The binder covers a surface of a bacterial YqgF/RNase H-like domain-containing protein where a helix, rich in alanine and leucine, leads through a short loop into a β-strand. This surface offers nonpolar side chains, backbone groups available for hydrogen bonding and a few charges.

Target sequence: MNTVPVVLAVDPGSDKIGWAVVGYDLRTYEQGIAFVSEFHRVVRRIIAERRPEVMVMGAGTAGALVLRVLADLQIDLPVRIGDEVGSTAEARRRYFADHPPTGLWRLVPLGLQIPPRPVDDYAAVIIGERYIRTNGLAMAGT

Starting minibinder, 78 residues: QNLADMEIFGIFKVSDNLYLVLYLENGKHVREFIPKSKLEELKGKKVYEKFDEDILEGIPIPEKDKEDIIEFFKEFNQ

The predicted pose of the binder on its target:
Amino acid sequence: MNTVPVVLAVDPGSDKIGWAVVGYDLRTYEQGIAFVSEFHRVVRRIIAERRPEVMVMGAGTAGALVLRVLADLQIDLPVRIGDEVGSTAEARRRYFADHPPTGLWRLVPLGLQIPPRPVDDYAAVIIGERYIRTNGLAMAGT
Amino acid sequence: QNLADMEIFGIFKVSDNLYLVLYLENGKHVREFIPKSKLEELKGKKVYEKFDEDILEGIPIPEKDKEDIIEFFKEFNQ
């Protein structure tokens, strides 16, 4: 149970949606990737368990699909448009910070390596962190 | 923050439970989508029930935001 306000950050895609719960302490409490068809289950669970203040969503045409889901299901969560510029490149770097290359791959520059899975969840983390930095200050616990 | 305290430039109905609010917060233009339940906090504000590009053109927001909003309504209504 967290005592710090959180946001639900979203990196929308036509097939898969990255999401992350990011606190005003700049900690990530949860992150994941969901198919578009299953995303409504994630949103309802996060609302029930984390009580995010707002959804922060990347701009783009896939965002309309997310907003349609929220409206059709009468989900009471406001949505603000967030900054996603360069978030994919930053997400790759964040992935490798958490999952450093091993073996002979340690000899290859990170810029030449590709994560072995999608990193849309890390992109959502970046979107959430940028929103908090722009609209608030890091809390003392960061 | 309470939306009723913001300088609101316009409110557009998107669907039965989705409204786009255009306002200024700390010197920044904000696009926020809200559910119908939150709209009641904005009583006395004009709500445009039909999106109309001519109405949007008269609203004092950045041209980039106008372009994004027009594209959004095209995509949402597909």

All structures and effects on binding described here are computed predictions, not laboratory measurements.

At the start, binder Phe33, in the third strand, forms a backbone hydrogen bond with target Val79. Binder Leu18, Phe33, Phe72 and Phe76 gather around Leu67 of the target helix, while binder Tyr23, Glu25 and Glu32 make polar contacts with Arg80 of the target strand. Each trial mutates the running best binder and is compared with it, and mutations carry forward only where stated.

## Trial 1: positions 25 and 76

Glu25Phe/Phe76Asn is predicted to weaken binding greatly. It removes a carboxylate paired with target Arg80 and a ring lying against target Leu67 and Arg68. The variant cannot be placed reliably on the target, and either loss could be responsible.

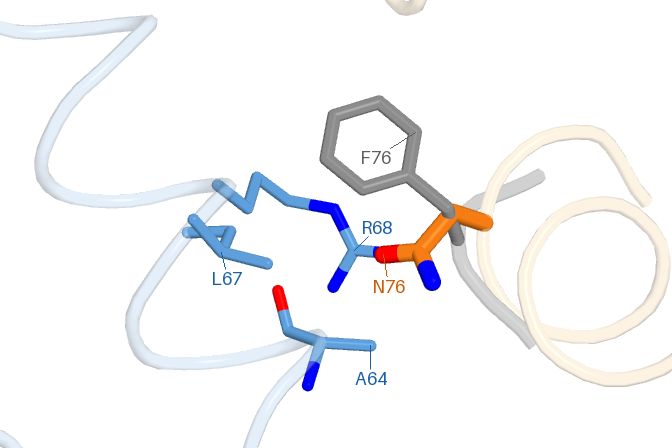
Phe76Asn overlaid on the earlier pose, with the old side chain gray, the new one orange and target Ala64, Leu67 and Arg68 blue. In every panel, a dashed line is a polar contact in that particular model; a bond that most other predictions lack is treated as absent in the text.

## Trial 2: positions 17, 23, 25 and 32

With Asn17Glu/Tyr23Leu/Glu25Tyr/Glu32Lys, predicted binding is sharply reduced, and no dependable complex emerges. Binder Asn17 lies against target Gln74, and the other three original residues bond to target Arg80. Removing these partners and adding a nearby lysine plausibly turns attraction to the arginine into repulsion.

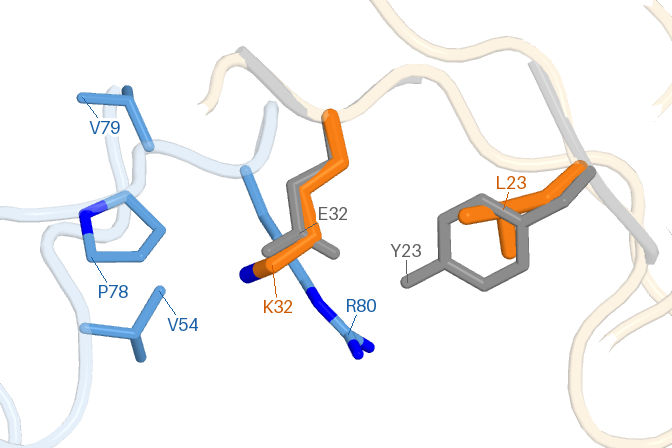
Glu32Lys and Tyr23Leu overlaid on the earlier pose, near target Pro78, Val79 and Arg80.

## Trial 3: positions 33 and 76

Phe33Tyr/Phe76Tyr is predicted to bind more tightly and becomes the running best. Both rings keep their contacts, and Tyr76, on the binder's third helix, also reaches target Ala64, although binder Leu18 leaves target Ala71. The added packing may help, but the two mutations are not separated.

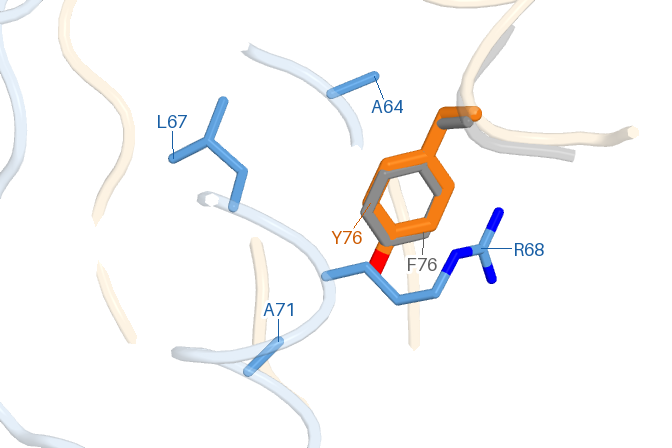
Phe76Tyr beside target Ala64, Leu67, Arg68 and Ala71.

## Trial 4: positions 15, 31, 75 and 76

Ser15Arg/Arg31Asn/Glu75Lys/Tyr76Ala is expected to reduce affinity severely, and its placement is uncertain. In the running best, Arg31 pairs backbones with target Ile81, while Glu75 and Tyr76 cover target Ala64. Alanine cannot fill a ring's space and asparagine is a poor strand former, so both regions may suffer.

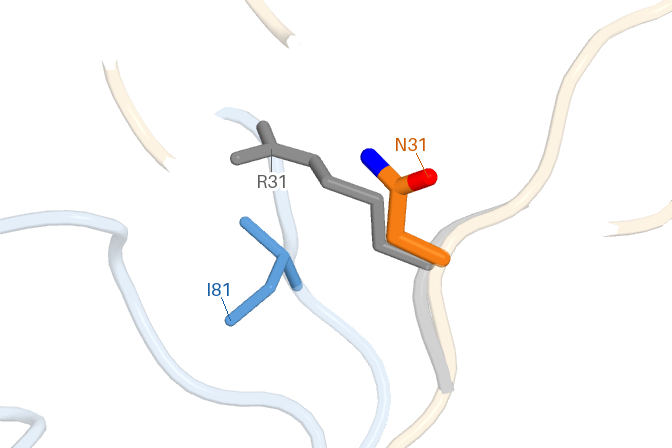
Arg31Asn superimposed on the earlier pose, beside target Ile81.

## Trial 5: positions 31 and 78

Arg31Tyr/Gln78Asn is predicted to bind much more weakly. Binder Tyr31 still rests against target Ile81, but the backbone hydrogen bond disappears, as does the contact of binder Lys28 with target Thr134. The new terminal asparagine only grazes target Arg68. Loosened strand pairing is a plausible explanation.

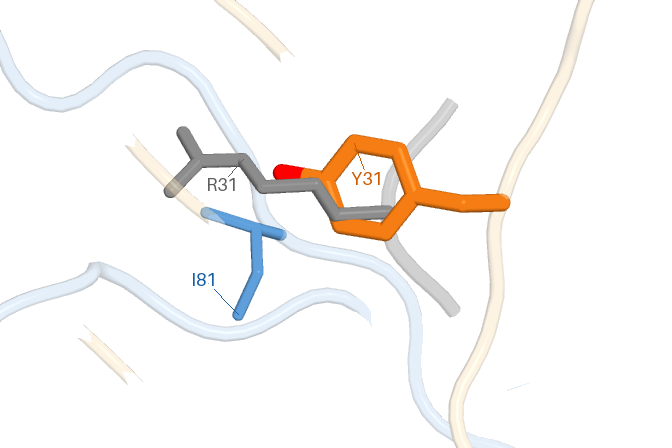
Arg31Tyr beside target Ile81.

## Trial 6: positions 18 and 28

Leu18Phe/Lys28Arg is predicted to strengthen binding, and both mutations carry forward. Where leucine on the binder's second strand reaches only target Leu67, phenylalanine also covers Leu70 and Ala71. Binder Arg28 keeps the lysine's contact with target Thr134. The larger ring may fill this nonpolar patch better, although its effect is not isolated.

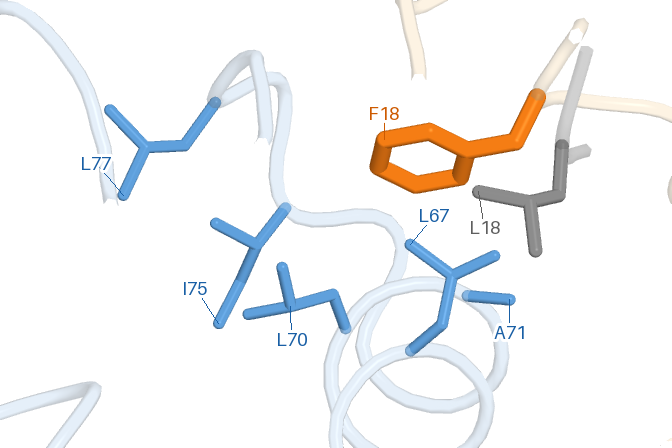
Leu18Phe among target Leu67, Leu70, Ala71, Ile75 and Leu77.

## Trial 7: positions 23 and 75

For Tyr23Gln/Glu75Asn, predicted binding is greatly reduced, with no trustworthy arrangement of the two chains. Binder Tyr23 hydrogen-bonds to target Arg80, whereas binder Glu75 merely brushes target Thr61 and Ala64. The shorter glutamine may fail to reach the arginine, but either mutation could contribute.

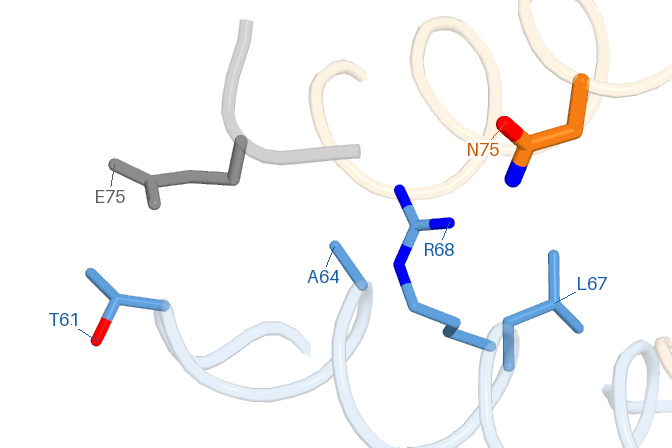
Glu75Asn overlaid on the earlier pose, near target Thr61 and Ala64.

## Trial 8: positions 18 and 31

Phe18Leu/Arg31Leu is predicted to weaken binding substantially. It withdraws the ring from target Leu67, Leu70 and Ala71 and replaces the residue paired with target Ile81. No reliable structure results, so the new contacts and each mutation's share are unknown.

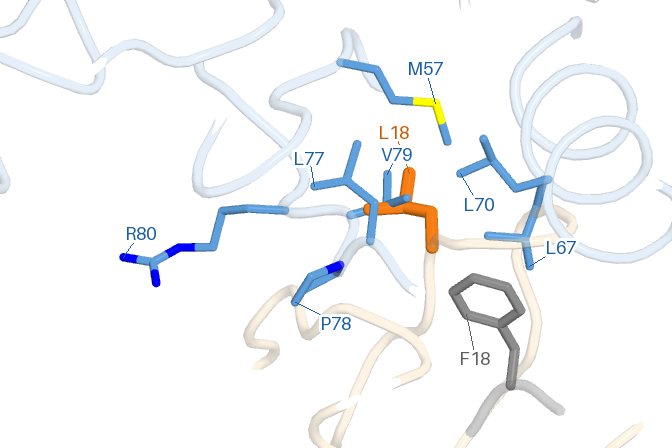
Phe18Leu superimposed on the earlier pose, near target Leu67, Leu70 and Leu77.

## Trial 9: positions 18 and 25

Phe18Tyr/Glu25Asp leaves predicted binding essentially unchanged. Binder Tyr18 retains the ring's packing and adds hydrogen bonds to the target backbone at Ile75 and Leu77. However, the shorter Asp25 scarcely reaches target Arg80 and Asn135, and binder Glu32 also loses its salt bridge to that arginine. Gains and losses may cancel.

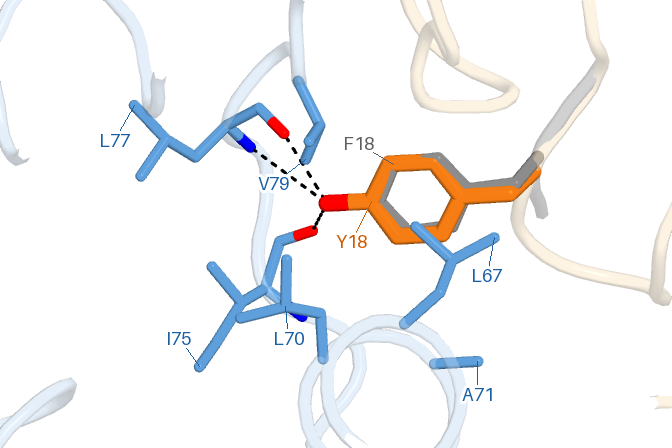
Phe18Tyr among target Leu67, Leu70, Ile75 and Leu77.

## Trial 10: positions 54, 67, 68 and 75

Asp54Lys/Glu67Lys/Asp68Glu/Glu75Ala is expected to enhance affinity, and all four mutations join the running best. The longer Glu68 settles against target Ala59, which aspartate only skims. Binder position 75 stays marginal, and neither lysine has a stable target contact. These small differences do not clearly explain the gain.

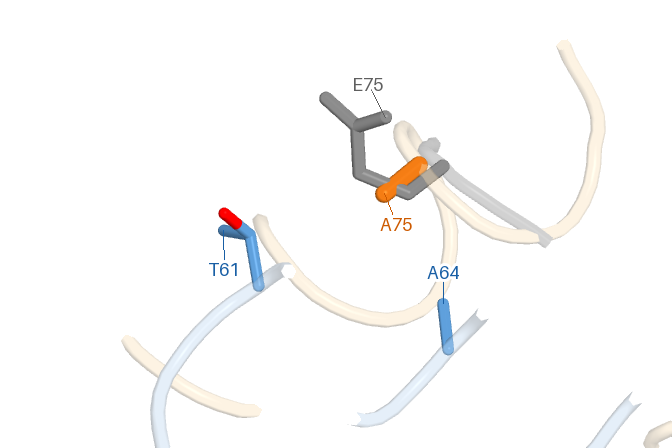
Glu75Ala beside target Thr61 and Ala64.

## Trial 11: positions 28 and 71

After Arg28Glu/Glu71Gln, predicted binding is about the same. Binder position 28 loses its contact with target Thr134, while Gln71, like the glutamate it replaces, grazes target Thr61. The contact with target Thr134 therefore appears dispensable.

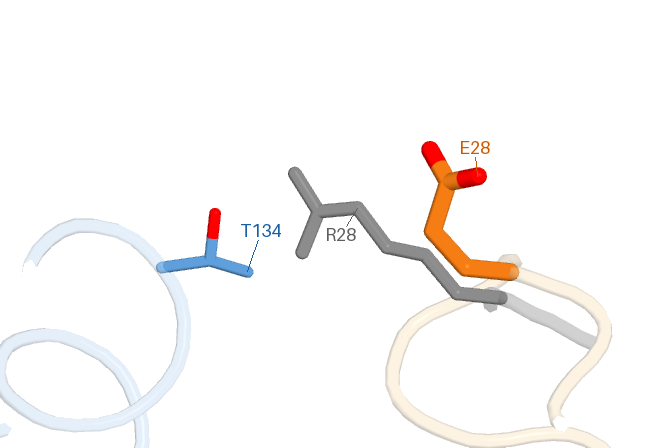
Arg28Glu near target Thr134.

## Trial 12: positions 33 and 45

Tyr33Phe/Lys45Arg is predicted to bind about as tightly as the running best. Phenylalanine preserves the packing against target Leu67, Val79 and Ile81 and the backbone bond, and binder position 45 remains outside the interface. The tyrosine hydroxyl seems to add little here.

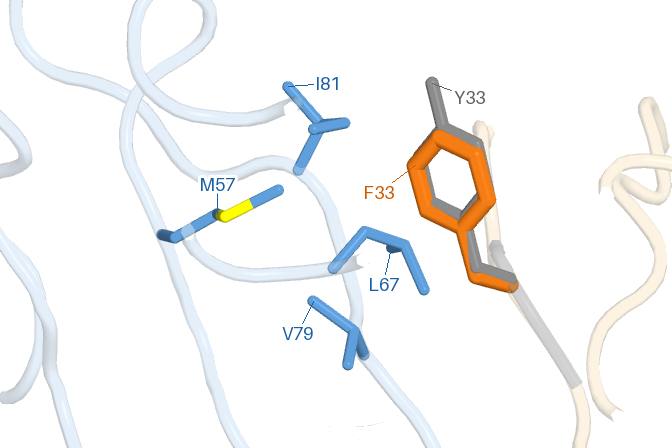
Tyr33Phe among target Met57, Leu67, Val79 and Ile81.

## Trial 13: positions 14 and 17

Val14Phe/Asn17Trp is expected to leave affinity much as it is. Binder Phe14 keeps valine's contact with target Leu67. The tryptophan extends beyond target Ala71 to Gln74 and Ile75, hydrogen-bonding to the latter's backbone. Meanwhile binder Phe18 and Tyr33 each give up some packing, suggesting that the extra bulk mostly redistributes contacts.

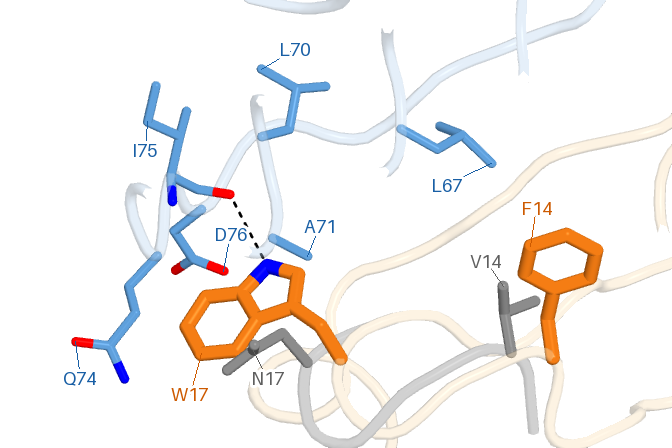
Asn17Trp and Val14Phe near target Leu67, Ala71, Gln74 and Ile75.

## Trial 14: positions 18, 31, 32 and 77

Phe18Lys/Arg31Asn/Glu32Asn/Asn77Asp is predicted to bind far more weakly, without a well-defined position on the target. A charge replaces the ring facing target Leu67 and Leu70, and two asparagines enter the strand running alongside target Arg80 and Ile81. Both nonpolar packing and strand pairing could be disrupted.

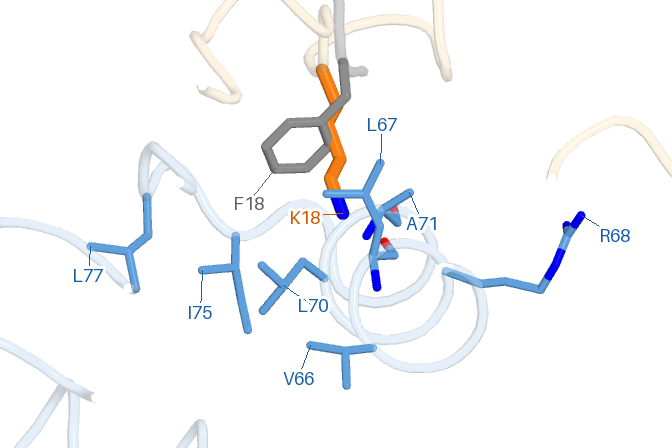
Phe18Lys overlaid on the earlier pose, near target Leu67, Leu70 and Ala71.

## Trial 15: positions 18 and 71

Phe18Glu/Glu71Gln is expected to reduce affinity greatly. Binder Glu18 still meets target Leu67 and Ala71 but loses Leu70, and binder Val14 parts from target Leu67. Because Glu71Gln is tolerated in trial 11, the likely cost is exchanging a ring for a carboxylate that must shed water against nonpolar side chains.

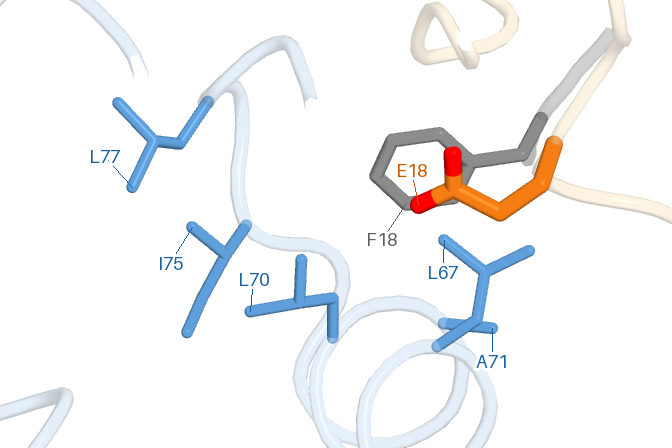
Phe18Glu among target Leu67, Leu70 and Ala71.

## Trial 16: positions 33 and 76

With Tyr33Phe/Tyr76Lys, predicted binding is strongly reduced. Binder Phe33 holds its contacts, as in trial 12, which points to the lysine. That residue only brushes target Ala64, abandoning the packing against target Leu67 and Arg68 and the hydrogen bond to the latter. Its positive charge may also repel the arginine.

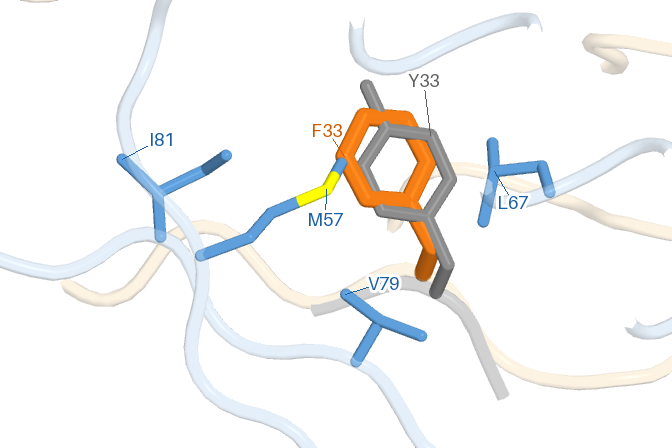
Tyr33Phe beside target Met57, Leu67, Val79 and Ile81.

## Trial 17: positions 33 and 38

Tyr33Arg/Lys38Arg is predicted to weaken binding sharply. Binder Arg33 leaves target Ile81 and hydrogen-bonds to the target backbone at Ile75 and Leu77, while binder Arg38 retains little contact with target Pro78. The binder shifts, taking its Val14 and Phe18 off target Leu67. The new polar bonds apparently cannot repay the lost packing.

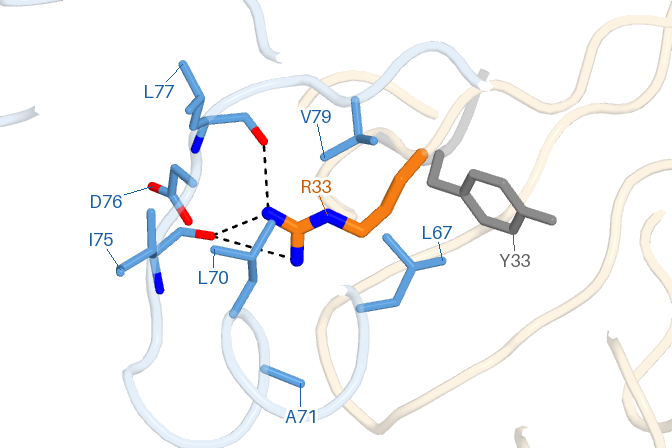
Tyr33Arg among target Leu67, Ile75, Leu77 and Val79.

## Trial 18: positions 5, 18, 33 and 66

Asp5Lys/Phe18Leu/Tyr33Phe/Lys66Tyr is predicted to bind more weakly. Binder Leu18 falls short of target Leu70, binder Phe33 loses packing against target Val79, and binder Ser37 no longer bonds to target Asp76. The other two positions make no lasting target contact. Thinner nonpolar coverage would fit trial 6, though no single mutation is isolated.

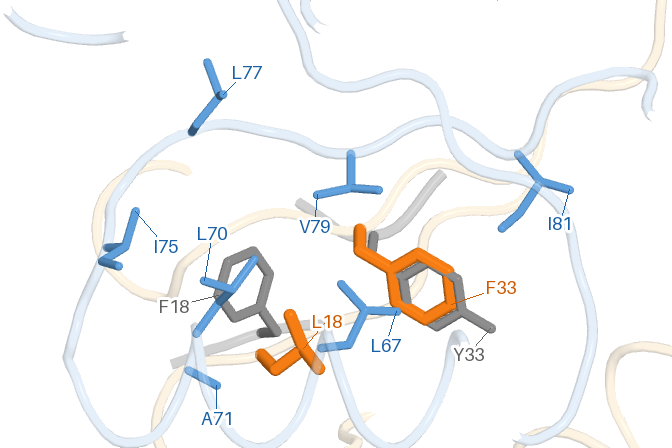
Tyr33Phe and Phe18Leu near target Leu67, Leu70, Val79 and Ile81.

## Trial 19: positions 38 and 71

For Lys38His/Glu71Asn, predicted binding is effectively unchanged. Histidine takes over the lysine's contact with target Pro78, and asparagine skims target Thr61 as glutamate does. Neither peripheral site seems to need its charge.

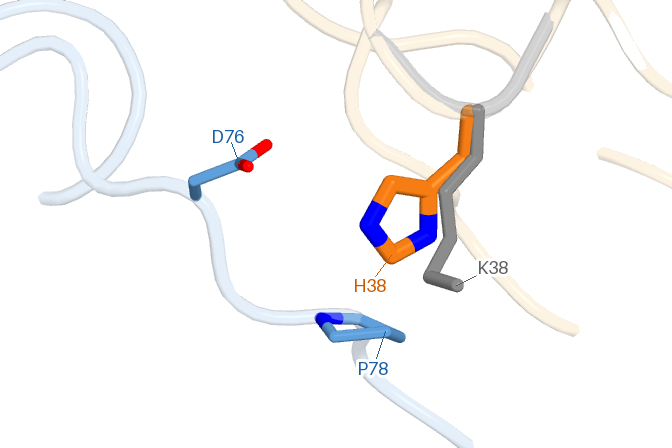
Lys38His beside target Asp76 and Pro78.

## The final design and the target's preferences

The best design overall comes from trial 10 and is predicted to bind far more tightly than the starting binder. It carries Leu18Phe/Lys28Arg/Phe33Tyr/Asp54Lys/Glu67Lys/Asp68Glu/Glu75Ala/Phe76Tyr.

Final sequence: QNLADMEIFGIFKVSDNFYLVLYLENGRHVREYIPKSKLEELKGKKVYEKFDEKILEGIPIPEKDKKEIIEFFKAYNQ

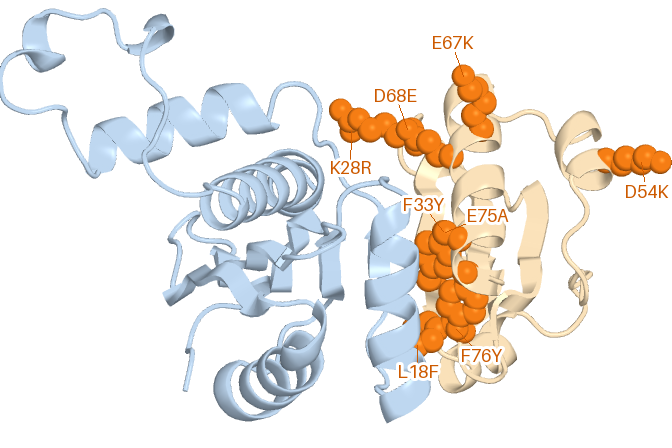
The final complex, with the target pale blue, the binder pale orange and side chains that differ from the start as orange spheres.

The predictions favor an aromatic cluster around target Leu67: phenylalanine or tyrosine at binder positions 18, 33 and 76, alongside Phe72, which no trial varies. They also favor backbone pairing of binder positions 31 and 33 with target Ile81 and Val79. Every variant replacing binder Arg31 fares much worse, though each carries other mutations. Target Arg80 appears best served by hydrogen-bonding and acidic neighbors, here binder Tyr23, Glu25 and Glu32.

Binder positions 14, 17, 28, 38 and 71 tolerate some substitution, and extra contacts alone do not ensure better predicted binding. The predictions argue against charged or small side chains in the aromatic cluster, against disturbing the paired strand, and against stripping target Arg80 of its polar partners.